Side-chain replacements in a minibinder against the addiction module toxin RelE

The target was the addiction module toxin RelE from an unclassified Methanosphaera, or possibly one domain of it.

Target sequence: MYRTTFKEGFLEDTKKIKDKKSQENLKKKIEEIATILEFSPNHFKPLKKPLQGYSRVHVNDSFVLIFRVYSDDKTVDFVKYAHHDEAY

Starting binder sequence: SIEMLLKAFRKLLSILEENGIDTDNVELMYNMIQAIKVLKSEEQAKELTRELRAAIKKVKGKMSQKEINKELIKTFRKVKKELEAQ

The two are predicted to dock like this:
Amino acid sequence: MYRTTFKEGFLEDTKKIKDKKSQENLKKKIEEIATILEFSPNHFKPLKKPLQGYSRVHVNDSFVLIFRVYSDDKTVDFVKYAHHDEAY
Amino acid sequence: SIEMLLKAFRKLLSILEENGIDTDNVELMYNMIQAIKVLKSEEQAKELTRELRAAIKKVKGKMSQKEINKELIKTFRKVKKELEAQ
């Protein structure tokens, strides 16, 4: 699977998660994304302004996971986990 | 053998798309890939393909997209276990 990296802001976001199920779901989603990228680096379409070059996946109902794919060095960088109303 | 796995991935992806199944579903794509990763032969790849087509036939036009995704995830997990046992 792709190598995963995490921005400090993302790590701060994850510390705010209170329930174990939501933490487990997020961890699963990260693994799923990194696995899919191994087979299909372009699977996740890039967002438009203001998050050009980033991709988004829904997780835990109303939350979004924002990340950037660097296919040349097989890395995915996770930058934000937020409620969809606050992710912009 | 990586070539065999990529060929299987492209084939299964094509089947999902032909049948209007939402390939943006991350859990579905992950479970498909997990079943592909245990393939040891082209015979097993053909078996996985047949199982996917059979599963789609059972659910297509009979269930919502959300329910179809759940049923296909179950199929991939079941077939993965069966292929690992061979």

All structures and binding effects described here were computed, and none was measured.

With F to M at position 9 and V to L at position 26 of the binder, recognition of the target was predicted to deteriorate sharply. F9, in the first helix, had rested against target F39 and S40, which methionine only grazed, and binder L6 also lost F39. In the second helix, L26 kept target E32, I36, F44 and V57 but exchanged K29 for I33. Weaker cover of F39 was a plausible cause, although the replacements were not separated.

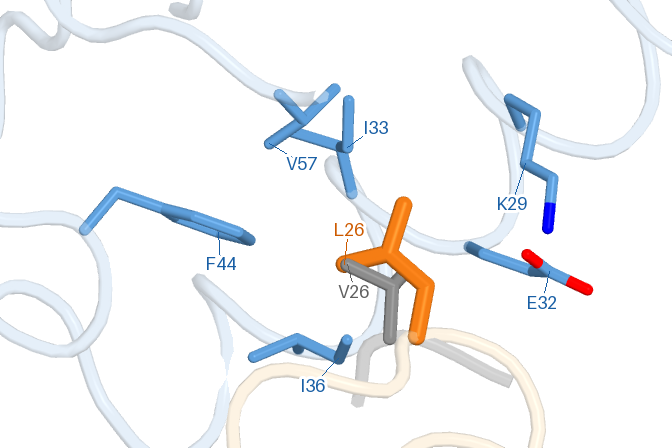
V to L at position 26 near target K29, E32, I36 and F44, with the old side chain in gray, the new one in orange and target residues in blue. Here and below, any dashes link polar atoms that lie close in one sampled model; only those that persist from model to model count as bonds in the text.

Y to F at position 30, in the second helix, was an affinity-neutral change in the model. Phenylalanine lay against target E32 and T35 as tyrosine had, suggesting that the hydroxyl contributed little here. The starting sequence remained the best design so far.

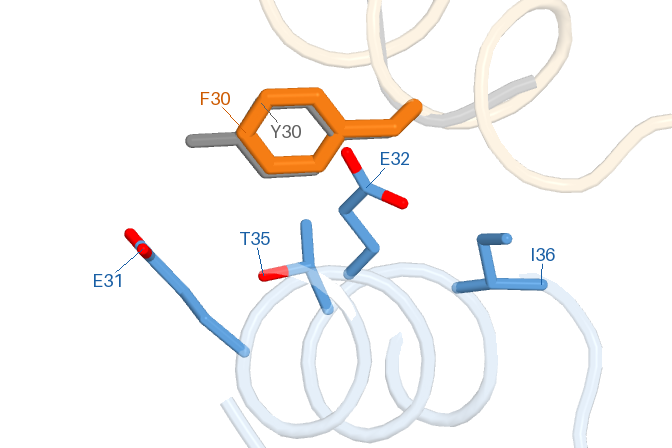
Y to F at position 30, with target E31, E32, T35 and I36.

E to Q at position 27 with M to F at position 29 greatly weakened predicted binding. Binder E27 had only brushed target E32, whereas M29 had fitted against target I36 and H43. The variant could not be placed reliably. A rigid ring may have fitted poorly where flexible methionine had served, but either replacement could have been responsible.

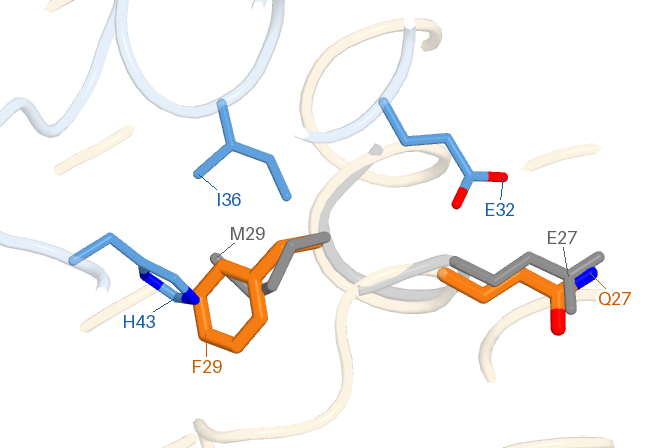
M to F at position 29 and E to Q at position 27, with target E32, I36 and H43.

For the variant with L to K at position 5, K to A at position 7 and I to G at position 33, the interface was computed to bind far worse. Binder I33 had lain against target T35, I36 and F39; glycine kept only a faint contact with F39, which binder I36 now reached. Position 5 lost its marginal contact with F39, and position 7 had no stable contact either way. Glycine removes packing surface and destabilizes helices, either of which could have contributed.

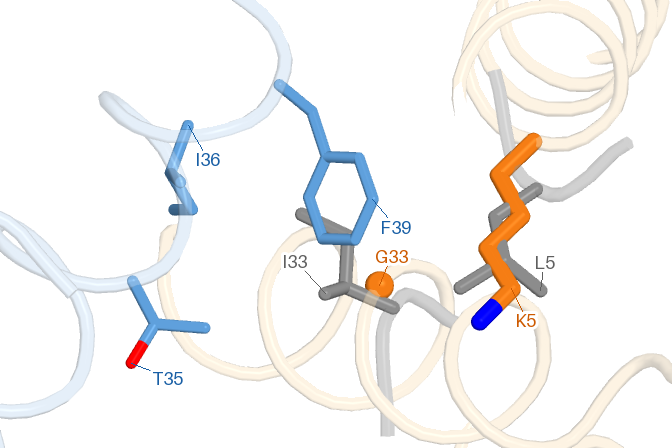
I to G at position 33 and L to K at position 5, with target T35, I36 and F39.

When W replaced Y at position 30, the model showed looser binding. Tryptophan still met target E32 and T35, but the salt bridge from binder K37, farther along the second helix, to target E38 disappeared. The larger ring may have shifted how that helix sat.

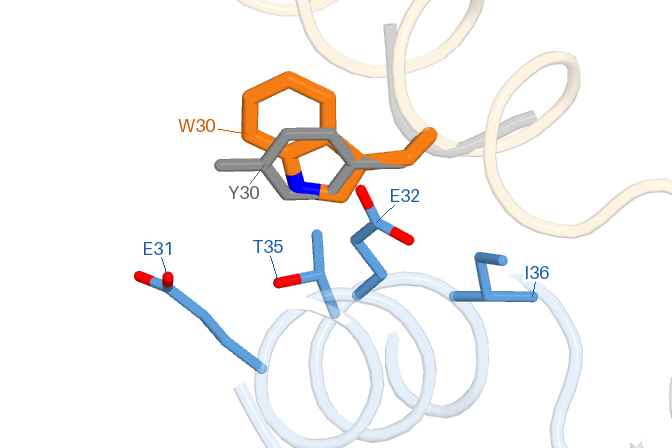
Y to W at position 30, with target E31, E32, T35 and I36.

With I to L at position 33, recognition was expected to deteriorate severely. Isoleucine's contacts with target T35, I36 and F39 gave way to an uncertain binding arrangement. The two residues match in size and differ in branching, so this site appeared sensitive to shape as well as hydrophobicity.

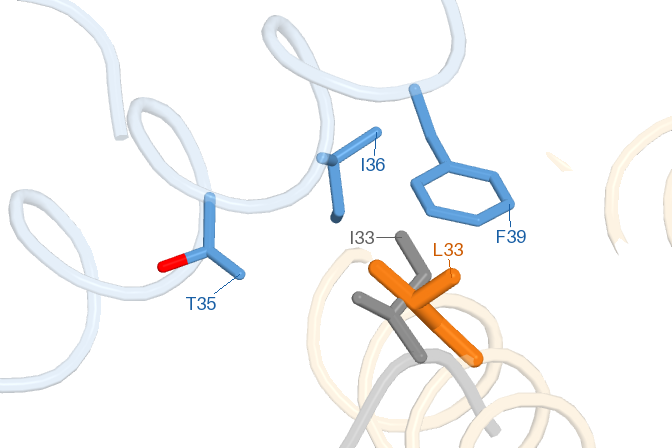
I to L at position 33, with target T35, I36 and F39.

Combining L to W at position 5, F to D at position 9 and V to I at position 26 produced a large predicted reduction in affinity. No dependable complex emerged. Aspartate put a charge where a ring had covered target F39, a likely penalty, but the bulkier residues at position 5, near F39, and position 26, near target I36 and F44, could also have interfered.

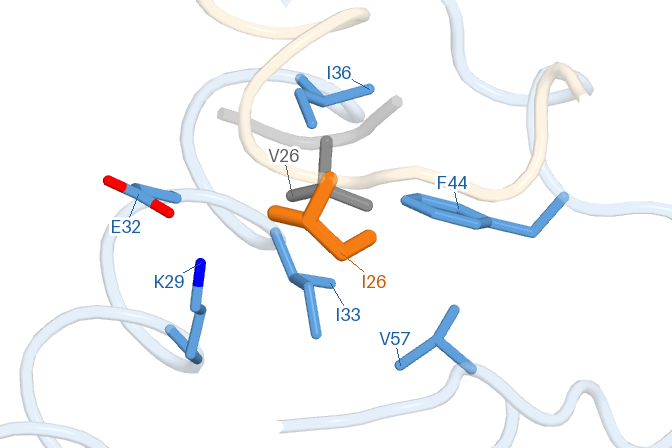
V to I at position 26, with target K29, E32, I33, I36, F44 and V57.

Y to M at position 30 markedly weakened computed binding. The model could not settle on a placement for the binder. Methionine evidently did not substitute for the ring against target E32 and T35, although the contacts offered no explanation for so large a loss.

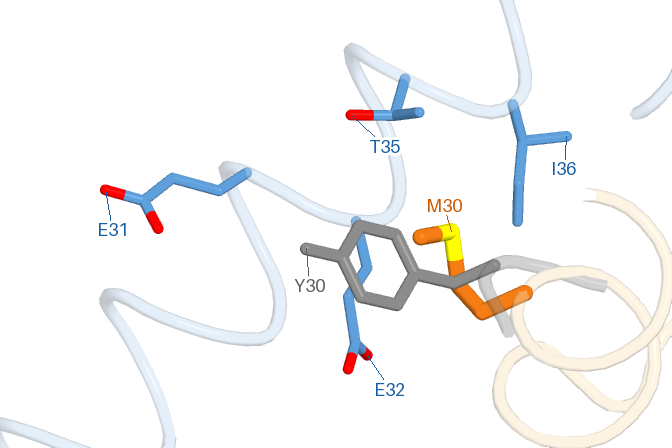
Y to M at position 30, with target E31, E32, T35 and I36.

With L to N at position 6 and E to D at position 27, the interface was predicted to bind worse. Polar N6 kept little of leucine's contact with target F39. D27 formed a salt bridge with target K29 but sat close to the like charge of target E32, and the bridge between binder K37 and target E38 was lost. These costs apparently outweighed the new ion pair.

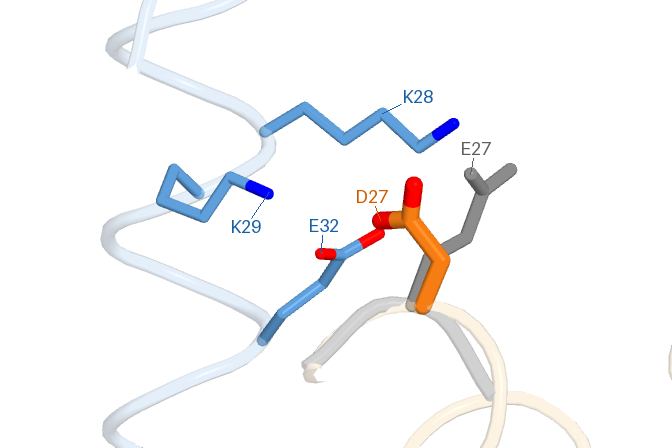
E to D at position 27, with target K28, K29 and E32.

Introducing E to I at position 27 gave looser binding in the model. Isoleucine only skimmed target K29 and E32, charged neighbors that offer a hydrophobic residue little. Binder K37 again lost its bridge to target E38, a distant effect that the local contacts did not explain.

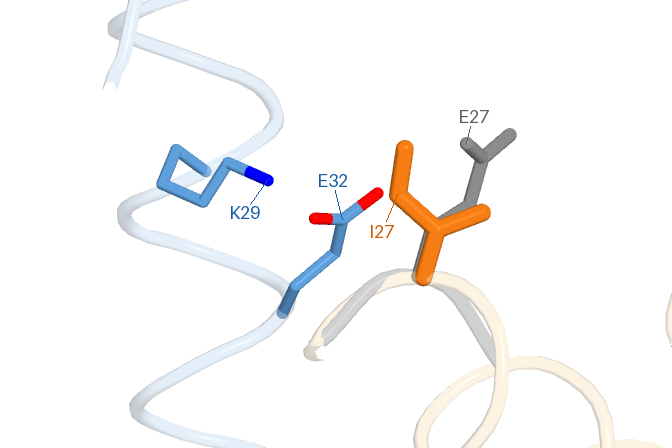
E to I at position 27, with target K29 and E32.

With L to K at position 6 and I to P at position 33, predicted recognition deteriorated steeply. Both original residues had contacted target F39, and the variant had no reliable placement. Proline lacks the backbone hydrogen that a helix needs and may have distorted the second helix, although its effect was not isolated.

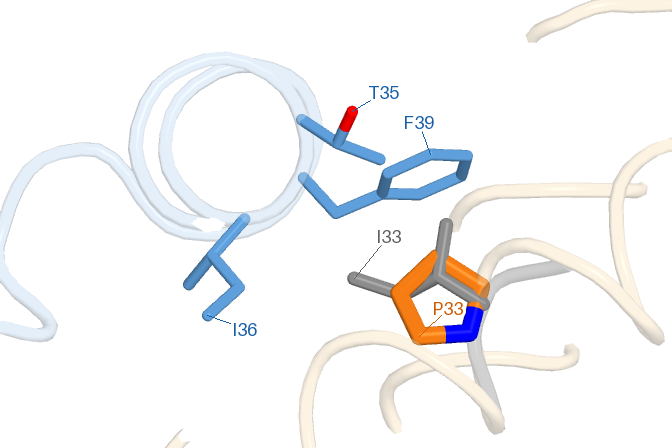
I to P at position 33, with target T35, I36 and F39.

I to A at position 33 with I to M at position 68 was computed to enhance affinity. Alanine kept target F39 while giving up target T35 and I36. Binder I36 gained contact with F39, and binder V26 lost target F44. Position 68, in the fourth helix, had no lasting target contact before or after. Alanine may have allowed a closer approach while supporting the helix better than glycine or proline, but M68 could also have contributed. Both replacements were carried forward in the new best design so far.

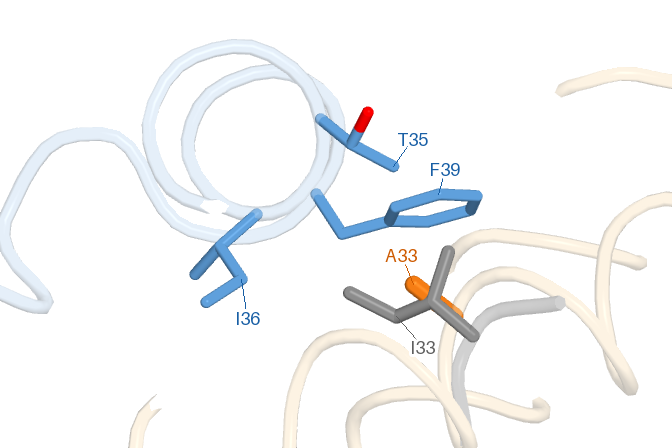
I to A at position 33, with target T35, I36 and F39.

V to Y at position 26, M to L at position 29 and Y to Q at position 30 together weakened predicted binding substantially. The original residues had spanned target K29, E32, T35, I36 and H43, and no trustworthy complex formed without them. Tyrosine may have crowded the space that valine occupied, but the loss could not be assigned to one replacement.

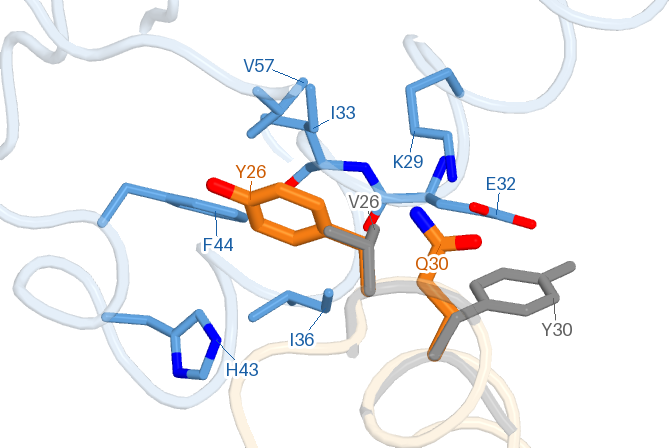
V to Y at position 26 and Y to Q at position 30, laid onto the earlier design's pose, with target K29, E32, I36, H43 and F44.

For V to L at position 26 with Y to S at position 30, the modelled interface bound about as well as the best design so far. L26 retained target K29 and E32 and added target I33, F44 and V57, while S30 kept E32 but lost T35. Binder E27 also reached target K28. The gains may have offset the missing ring, which was dispensable in this combination. Neither replacement was kept.

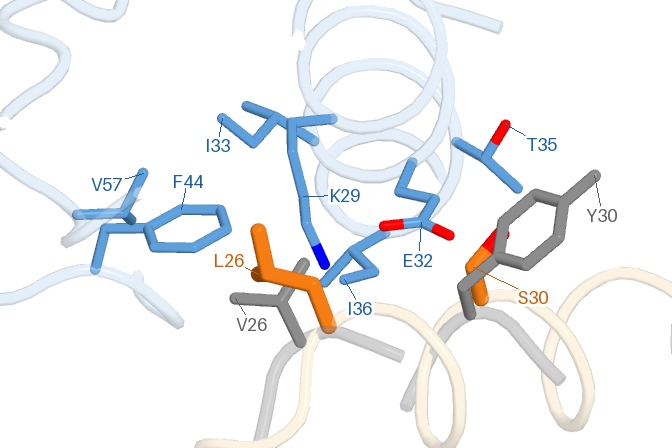
V to L at position 26 and Y to S at position 30, with target K29, E32, I33, T35, F44 and V57.

When Y to R at position 30 was paired with A to I at position 33, predicted binding became much looser. The binder's placement was uncertain, so there was no evidence that arginine paired with the nearby target glutamates. Losing the ring against target E32 and T35, restoring bulk beside F39, or both could have been responsible.

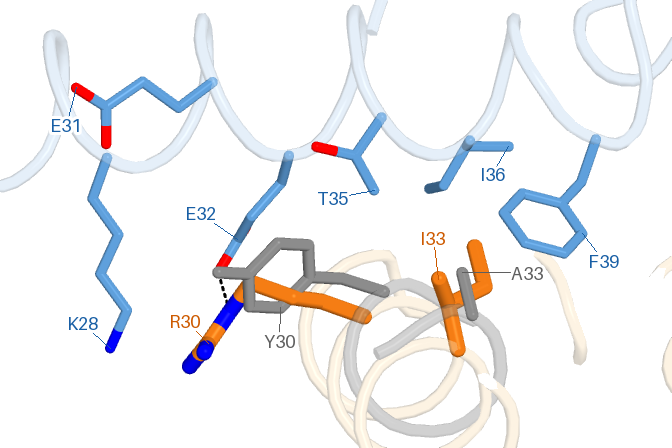
Y to R at position 30 and A to I at position 33, with target E31, E32, T35 and F39.

With Y to F at position 30, now in the binder carrying A33 and M68, recognition was expected to continue essentially unaltered. Either ring met target E32 and T35, again suggesting little role for the hydroxyl at this stage. Tyrosine was retained.

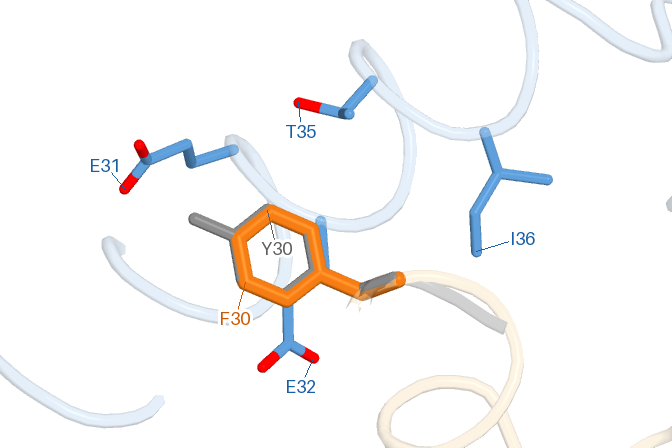
Y to F at position 30, with target E31, E32, T35 and I36.

V to T at position 26 was an affinity-enhancing change in the model. Valine had made only packing contacts with target K29 and E32. Threonine hydrogen-bonded to both and also lay against target I36 and F44, while binder Y30 gained target E31. Threonine resembles valine in shape but carries a hydroxyl, which probably suited this border between charged and hydrophobic surface. T26 was carried forward in the best design so far.

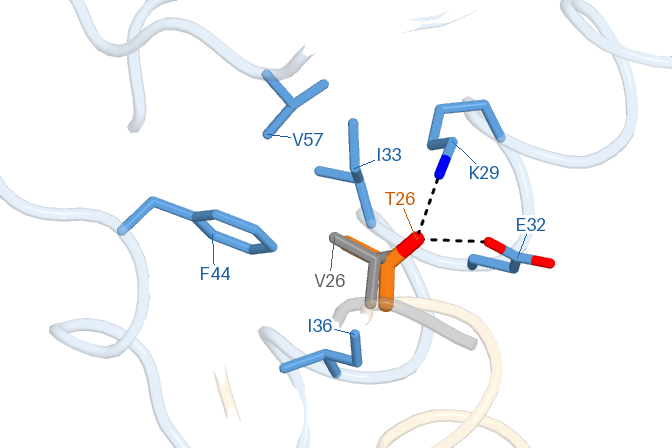
V to T at position 26, with target K29, E32, I36 and F44.

L to K at positions 5 and 6, together with K to R at position 37, strengthened predicted binding. Position 5 went from grazing target F39 to resting against it, K6 preserved leucine's contact there, and binder I2 joined them. R37 kept both the salt bridge to target E38 and contact with F39, while the backbone hydrogen bond from binder loop residue T23 to target H43 was lost. The long hydrocarbon stems of lysine and arginine can cover a ring while leaving their charges exposed, which may explain the gain. All three replacements were kept, with their individual contributions unresolved.

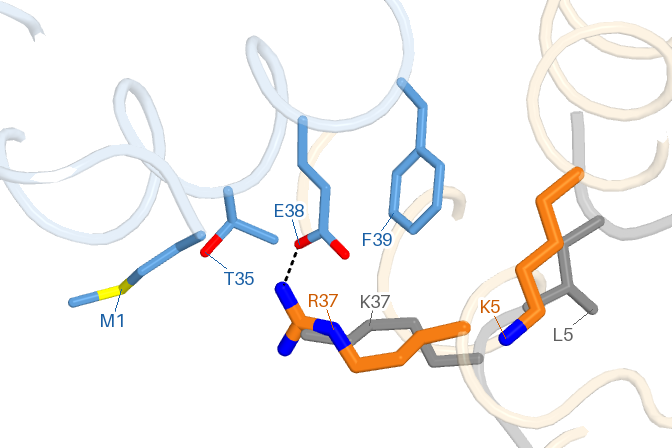
K to R at position 37 and L to K at position 5, with target M1, T35, E38 and F39.

This variant was the best overall, with a confidently modelled interface and far better predicted binding than the start. It differed from the starting binder at K5, K6, T26, A33, R37 and M68.

Final binder sequence: SIEMKKKAFRKLLSILEENGIDTDNTELMYNMAQAIRVLKSEEQAKELTRELRAAIKKVKGKMSQKEMNKELIKTFRKVKKELEAQ

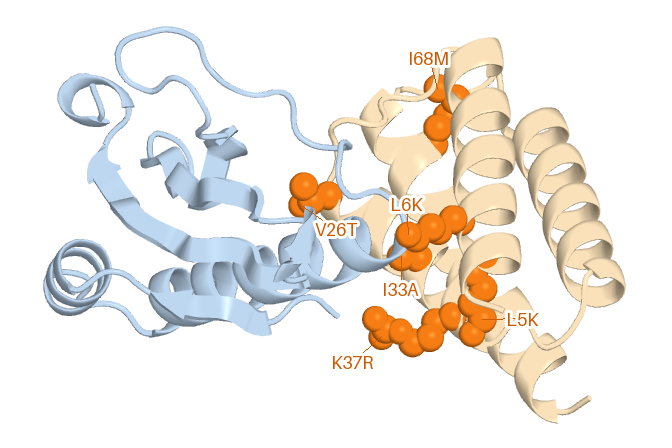
The final complex, with the target in pale blue, the binder in pale orange and side chains that differ from the start as orange spheres.

The predictions favored a binder that surrounded target F39 from two helices, using I2, K5, K6 and F9 from the first and A33, I36 and R37 from the second. Lysine suited positions 5 and 6 in the final combination, although both lysines had also appeared in poorer variants. A small, helix-compatible residue was favored at position 33, and a positive one at position 37 to pair with target E38. Along the same target helix, the model preferred a compact hydrogen-bonding residue at binder position 26 for target K29 and E32. It retained M29 against target I36 and H43, and accepted tyrosine or phenylalanine at position 30 against E32 and T35, with tyrosine hydrogen-bonding to target E31 in the final complex.

The predictions disfavored leucine at position 33, tryptophan or methionine at position 30, and isoleucine at position 27, each tested alone. Glycine or proline at position 33 and replacements of binder F9 or M29 occurred only in combinations, all predicted to bind far worse, and so also warranted caution.